User: A methionine, with its long, flexible, sulfur-bearing side chain, sits in a helical stretch of my target, a histidine kinase from Alteromonadales. I have a nanobody to pair with this protein.

Target: MEKTVLKSSGQKSESLSPPDLTGKHILVAEDNKINQMLIKAILKSTQAALTIVENGTQAVDAVMHTHFDLILMDIHMPEMDGNEAQRQISKSHADMPVIALTANVMTEDVKGYLAQGFVAHVGKPIDMNNLYQVLARFSTSSEP

Starting nanobody: EVQLVESGGGLVQAGGSLRLSCVASGIIISSSPLAWYRQPPGNERDWVATIVLGLALYADSVKGRFTVSRDNAKNTLYLQMNSLEPEDTATYYCWDYQRNIWGQGTLVTVSS

Co-folded model of the target and the binder:
């Protein structure tokens, strides 16, 4: 058996690199100020441009006036929730990727989001590595 | 049991400095965004600073004067407060985002 310097491989939490989203513009619909700041902090390293709105009505309005490459949509917002906002956006922007932000990540809830046309989901409380993992497919180097 | 315990508060003259500590027990804090909030007397809690994996964000009112940092080996969150003003008088709380847990707070009083 070769004498090997012991490394702590697998003992450190592996951190994901932020995906490169340079040139992408993300719409974030989230009414909780702490979640807004967290998302902004997490996405800073991706180089994406961010627009943050506070409800579904503002999200629908923003999509009508500005180009976005994808949307992070909180499902549970007052006034117009994320499900209704997704339905309205899909009428005019059928190919807009919308990612659900939700506390409800049980299998039945996930099936519901996919059936409504969300392309992915991110559970709350928001975890940085999970958010990067979901966003990786939108990376500038791997964009379809 | 999971606890966050703030310390380092006290009375300081305007222009002075303090360093607050928030020691976590029962959890490892490196996996969660952490924040400092403050509650001025008679007011609601206001956000002060957030740290996420070495990225720090600050409220405009403290930008350039306060520095948030984390020591993962000591399981501790810090807030270095410089150039303190009477308006910084408040009870300061640390907060673990992932678990939605608050400490009991540490009082900072800045005298003119």
């Amino acid at each position: 058996m070769e004498k090997t310097v012991l490394k702590s491989s697998g003992q450190k939490s592996e951190s994901l690199s932020p995906p490169d989203l340079t040139g992408k513009h993300i719409l974030v619909a989230e009414d909780n100020k702490i979640n807004q700041m967290l998302i902004k902090a997490i996405l800073k390293s991706t180089q994406a441009a961010l627009t943050i709105v506070e409800n579904g009505t503002q999200a629908v309005d923003a999509v009508m006036h500005t180009h976005f490459d994808l949307i992070l949509m909180d499902i549970h917002m007052p006034e117009m929730d994320g499900n209704e906002a997704q339905r309205q956006i899909s009428k005019s922007h059928a190919d807009m990727p919308v990612i659900a932000l939700t506390a409800n990540v049980m299998t039945e809830d996930v099936k519901g989001y996919l059936a409504q046309g969300f392309v992915a989901h991110v559970g709350k409380p928001i975890d940085m590595n999970n958010l990067y993992q979901v966003l990786a497919r939108f990376s500038t180097s791997s964009e379809p | 049991e999971v606890q966050l315990v703030e310390s380092g508060g006290g009375l300081v003259q305007a222009g002075g400095s303090l360093r607050l500590s928030c020691v976590a027990s029962g959890i490892i804090i490196s996996s969660s965004p952490l924040a400092w909030y403050r509650q001025p007397p008679g007011n609601e809690r206001d956000w002060v600073a957030t740290i996420v994996l070495g990225l720090a964000l600050y409220a405009d009112s403290v930008k350039g004067r306060f520095t948030v940092s984390r020591d993962n080996a000591k399981n501790t969150l810090y807030l270095q407060m410089n150039s303190l003003e009477p308006e910084d008088t408040a009870t300061y709380y640390c907060w673990d985002y992932q678990r939605n847990i608050w400490g009991q707070g540490t009082l900072v009083t800045v005298s003119s």

Reply: That methionine is the target's M37. All structures and binding outcomes here are computed predictions, with no assay behind them. Numbering runs sequentially along each chain, not by an antibody scheme. Mutations are always in the nanobody, and the residues they touch are the target's.

User: What does Y97->S + Q98->N do in CDR3?

Reply: The starting nanobody has no reliable pose, so neither old residue has known contacts. The pair gives a predicted loss. The variant is just as hard to place, leaving no contacts to explain it, and the start remains the working design.

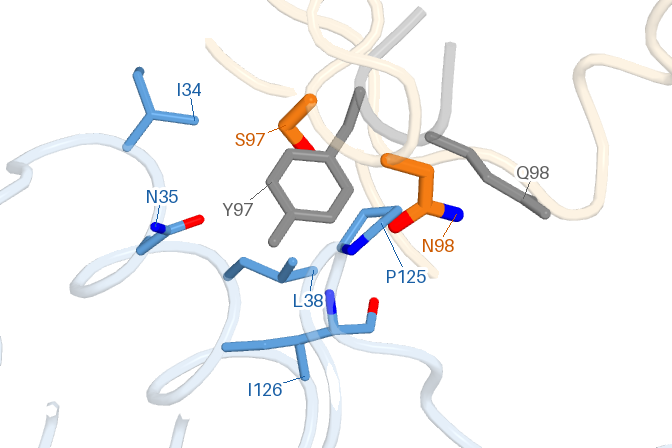
Y97->S + Q98->N near target N35, P125 and I126, with old side chains gray, new ones orange and target residues blue. Throughout, dashed lines are the polar contacts of just the one model drawn; the discussion ignores those that don't recur across predictions.

User: What about V52->W + L57->W in CDR2?

Reply: Again, the old residues have no contacts to go by. This round brings a predicted gain, and both mutations stay. A pose emerges, with W52 against L38, A41, I42 and M128, and W57 against M37 and A41. Broad rings plausibly suit this nonpolar surface, though the round cannot divide the credit.

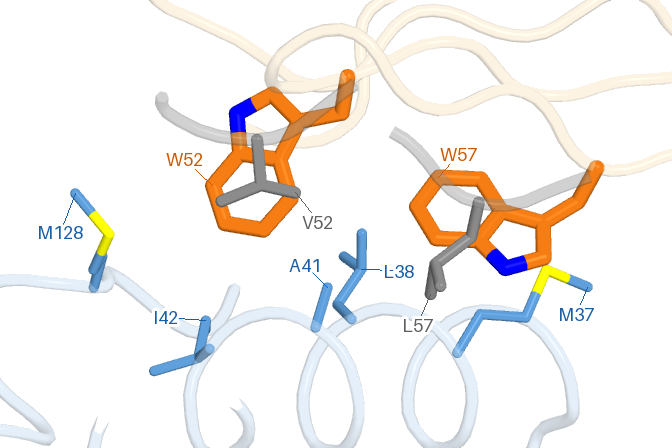
V52->W + L57->W beside target M37, L38, A41, I42 and M128.

User: And Q98->M?

Reply: Q98 rests on P125 and hydrogen-bonds to the backbone of I126. The change is a predicted gain and joins the working design. M98 keeps P125 but gives up the bond, so the contacts alone do not explain the benefit.

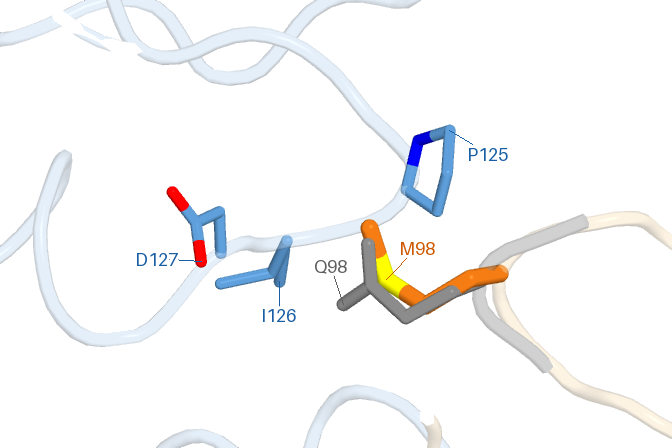
Q98->M beside target P125, I126 and D127.

User: How does T50->F + L55->E + A56->T fare in CDR2?

Reply: T50 only grazes I34 and M37, L55 brushes A41, and A56 has no lasting contact. Together they yield a predicted gain, and all are kept. F50 covers I34, M37 and L38, while E55 meets A41 and forms a salt bridge with K44. T56 stays clear of the target.

The pose also shifts: the nanobody's L53 picks up A41 and I42, M98 reaches D127, and W52 leaves I42. Fuller packing and the charge pair may both help.

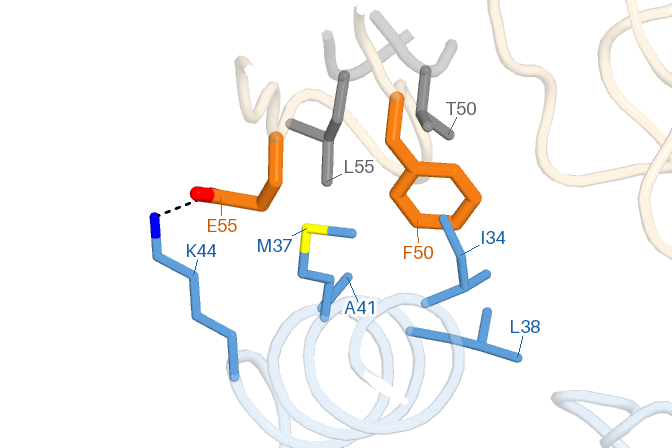
T50->F + L55->E beside target I34, M37, L38, A41 and K44.

User: What if F50->T reverses just one of those?

Reply: F50 lies across I34, M37 and L38. Reverting it is a predicted loss, so phenylalanine stays. Threonine holds only M37, which suggests that the ring contributes by spanning all three nonpolar side chains.

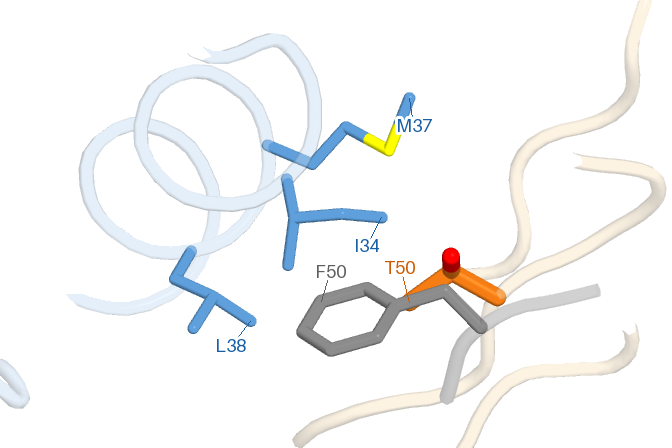
F50->T beside target I34, M37 and L38.

User: What happens with W57->M?

Reply: W57 sits against M37 and A41. A predicted loss follows, and tryptophan is retained. Methionine keeps M37 but misses A41, probably because a slim chain covers less than a double ring.

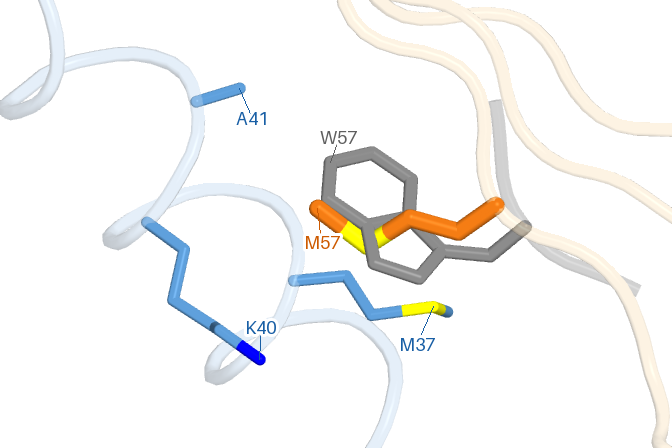
W57->M beside target M37, K40 and A41.

User: And Y97->H?

Reply: Y97 nestles against I34, L38 and P125, and hydrogen-bonds to N35 and the I126 backbone. The result is a large predicted loss, so Y97 stays. The variant has no dependable pose. Histidine is aromatic and can hydrogen-bond, but may be too short to reach the same partners.

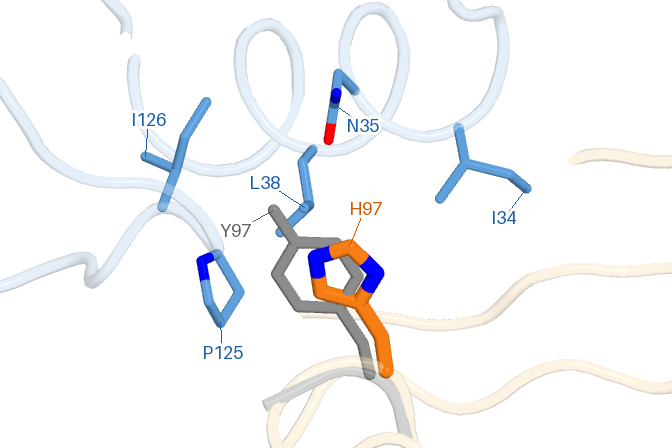
Y97->H with target I34, N35, L38, P125 and I126.

User: How about Y97->L?

Reply: This replaces the same tyrosine, with its packing and its bonds to N35 and I126. It too is set aside after a large predicted loss. No convincing pose remains. Leucine's side chain cannot hydrogen-bond, so nonpolar bulk alone seems insufficient.

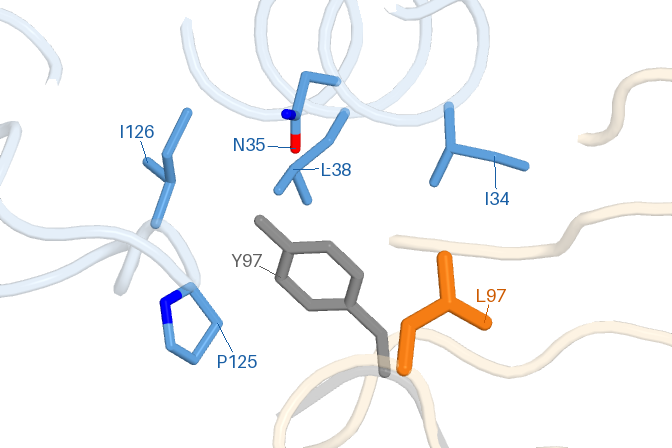
Y97->L laid onto the earlier design's pose, with target N35, P125 and I126.

User: What does L53->I do in CDR2?

Reply: L53 touches A41, I42 and M128. The swap comes out as a predicted loss and is dropped. Isoleucine retains only M128. It matches leucine in size but branches nearer the backbone, so shape likely matters.

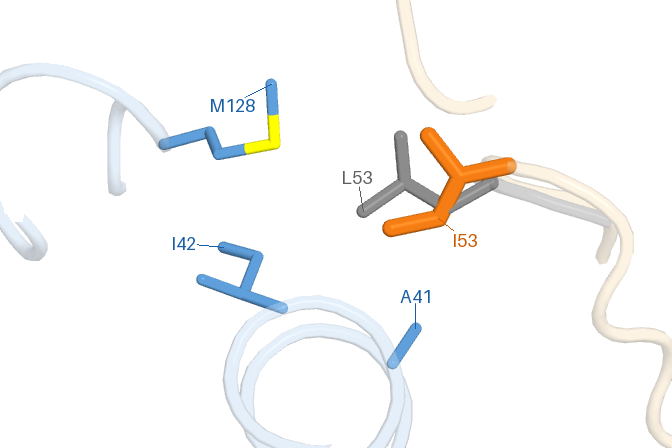
L53->I beside target A41, I42 and M128.

User: And W57->L?

Reply: W57 covers M37 and A41. Restoring the original leucine causes a large predicted loss, so W57 remains. L57 touches the target's K33 and M37 but not A41.

Elsewhere, W52 gains I42 and M128, but the nanobody's W47 loses M37, F50 loses L38 and L53 loses I42. The big ring may help seat the whole interface.

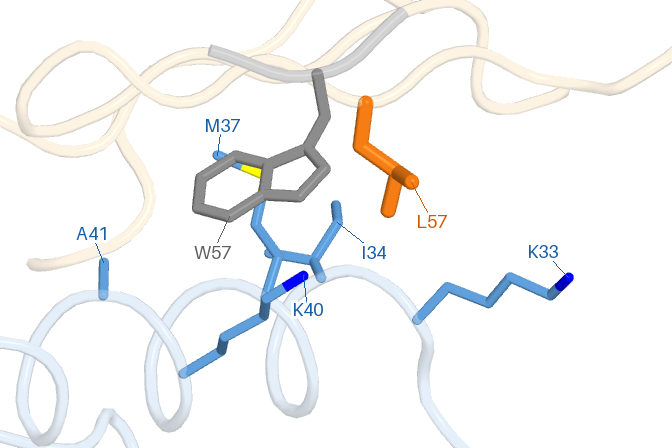
W57->L beside target K33, M37, K40 and A41.

User: What about I29->V in CDR1?

Reply: I29 makes no sustained contact with the target. Shortening it produces a predicted gain, and valine enters the working design. V29 makes no steady contact either, so the interface offers no explanation.

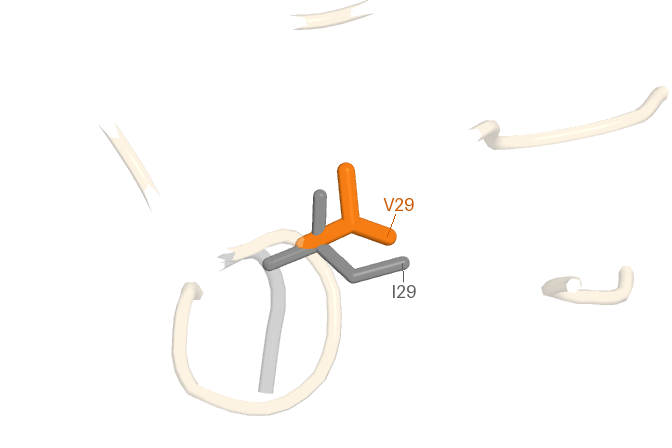
I29->V, with no target residue close enough to draw.

User: What comes of E55->A?

Reply: E55 lies against A41 and K44, pairing with the lysine's positive charge. Alanine registers a predicted loss, and glutamate stays. A55 has no lasting contact, which suggests that glutamate's reach and charge are useful here.

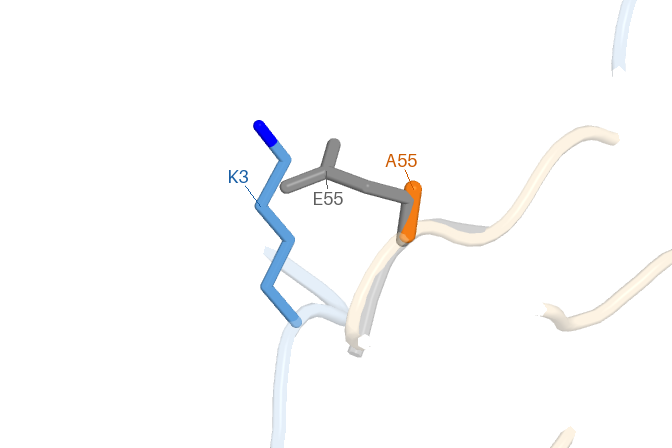
E55->A with the old binder laid onto the new pose, showing target K3.

User: And Y97->K?

Reply: Y97 bridges helix and loop, touching I34, L38 and P125 and bonding to N35 and I126. With lysine there is a large predicted loss, so the working design stands. The pose becomes uncertain. Lysine has length and can donate hydrogen bonds, but a flexible, charged chain probably fits poorly where a flat ring sat.

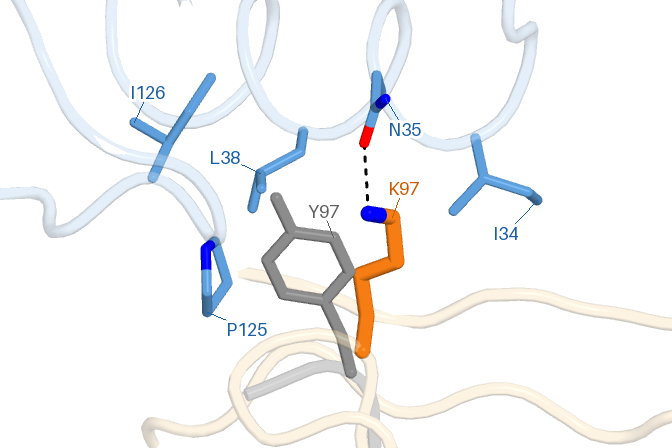
Y97->K with target I34, N35, L38, P125 and I126.

User: How does L53->W fare?

Reply: Leucine meets A41, I42 and M128. The outcome is a predicted loss, and L53 stays. Tryptophan finds no steady contact, and although W52 gains I42, E55 stops packing against K44. The ring may be too bulky for this spot.

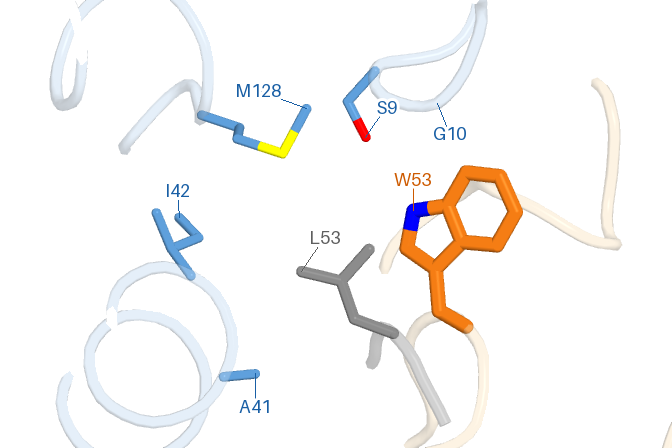
L53->W with target S9, G10, A41, I42 and M128.

User: What about W57->E?

Reply: The tryptophan rests on M37 and A41. Glutamate means a predicted loss and is not kept. E57 holds M37 and forms a salt bridge with K40, while W52 trades A41 for I42. Like methionine and leucine, it misses A41, and the charge pair apparently cannot replace the ring's coverage.

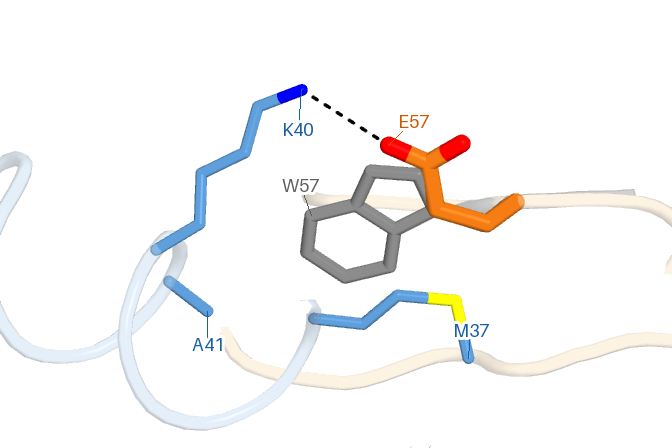
W57->E beside target M37, K40 and A41.

User: And L53->T?

Reply: L53 again starts against A41, I42 and M128. This round ends in a predicted loss, leaving leucine in place. Threonine merely skims A41. W52 picks up I42, but E55 loses its packing against K44. With smaller, larger and differently branched residues all falling short, leucine's particular shape seems to fit.

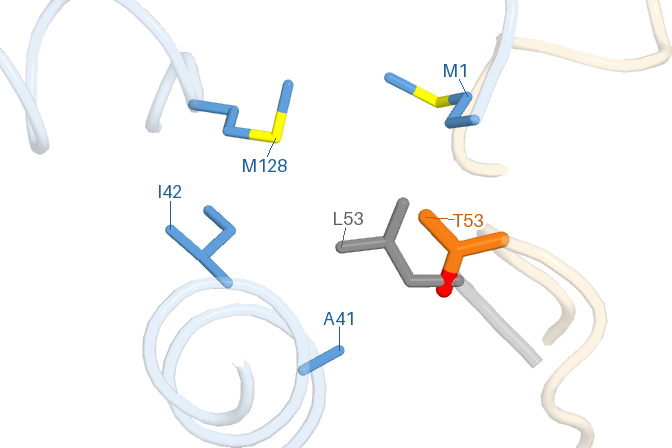
L53->T with target M1, A41, I42 and M128.

User: What does W52->F do?

Reply: W52 now contacts L38 and A41. Phenylalanine delivers a predicted gain and is adopted. F52 keeps both and adds I42, which L53 gives up. The smaller ring may settle more closely against the helix.

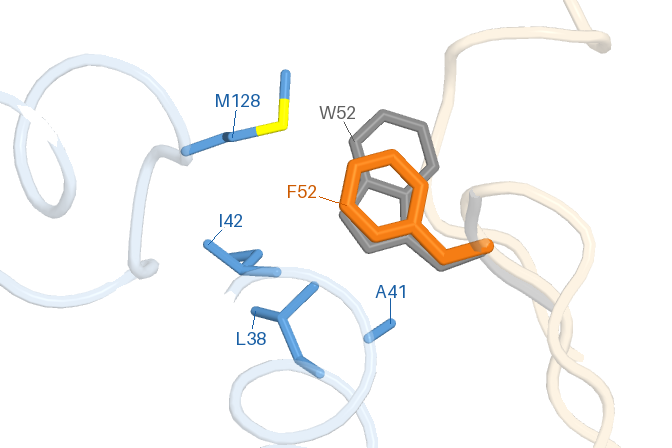
W52->F beside target L38, A41, I42 and M128.

User: Which design is best overall?

Reply: The one carrying I29->V + T50->F + V52->F + L55->E + A56->T + L57->W + Q98->M. It shows a large predicted gain over the start, with a confidently modelled interface.

Final nanobody: EVQLVESGGGLVQAGGSLRLSCVASGIIVSSSPLAWYRQPPGNERDWVAFIFLGETWYADSVKGRFTVSRDNAKNTLYLQMNSLEPEDTATYYCWDYMRNIWGQGTLVTVSS

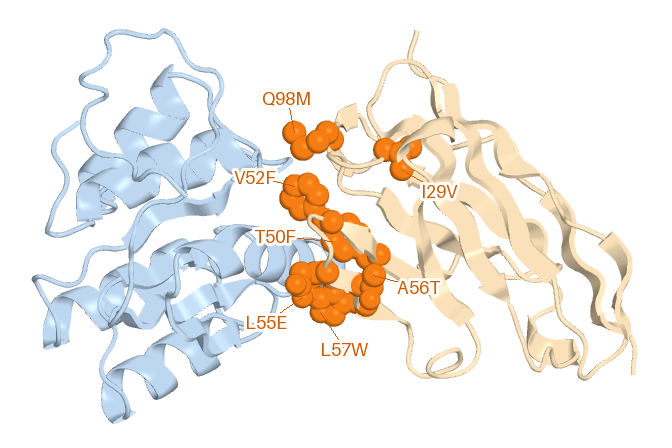
The final complex, with the target pale blue, the binder pale orange and side chains that differ from the start as orange spheres.

User: So what does this target want from a binder?

Reply: The predictions favor aromatic cover over the target's nonpolar helical face of I34, M37, L38, A41 and I42. The nanobody supplies it with phenylalanine at 50 and 52 and tryptophan at 57, supported by its unchanged P33, W47 and W95.

The most sensitive position tested is the nanobody's 97, where tyrosine combines ring packing with hydrogen bonds to the target's N35 and I126 backbone. Around this core, the predictions favor leucine at 53 against the target's M128, glutamate at 55 opposite K44, and methionine at 98 along P125 and D127.

They disfavor replacing Y97, shrinking F50, trimming E55 to alanine, changing L53's size or branching, and giving up W57's ring, even for a salt bridge.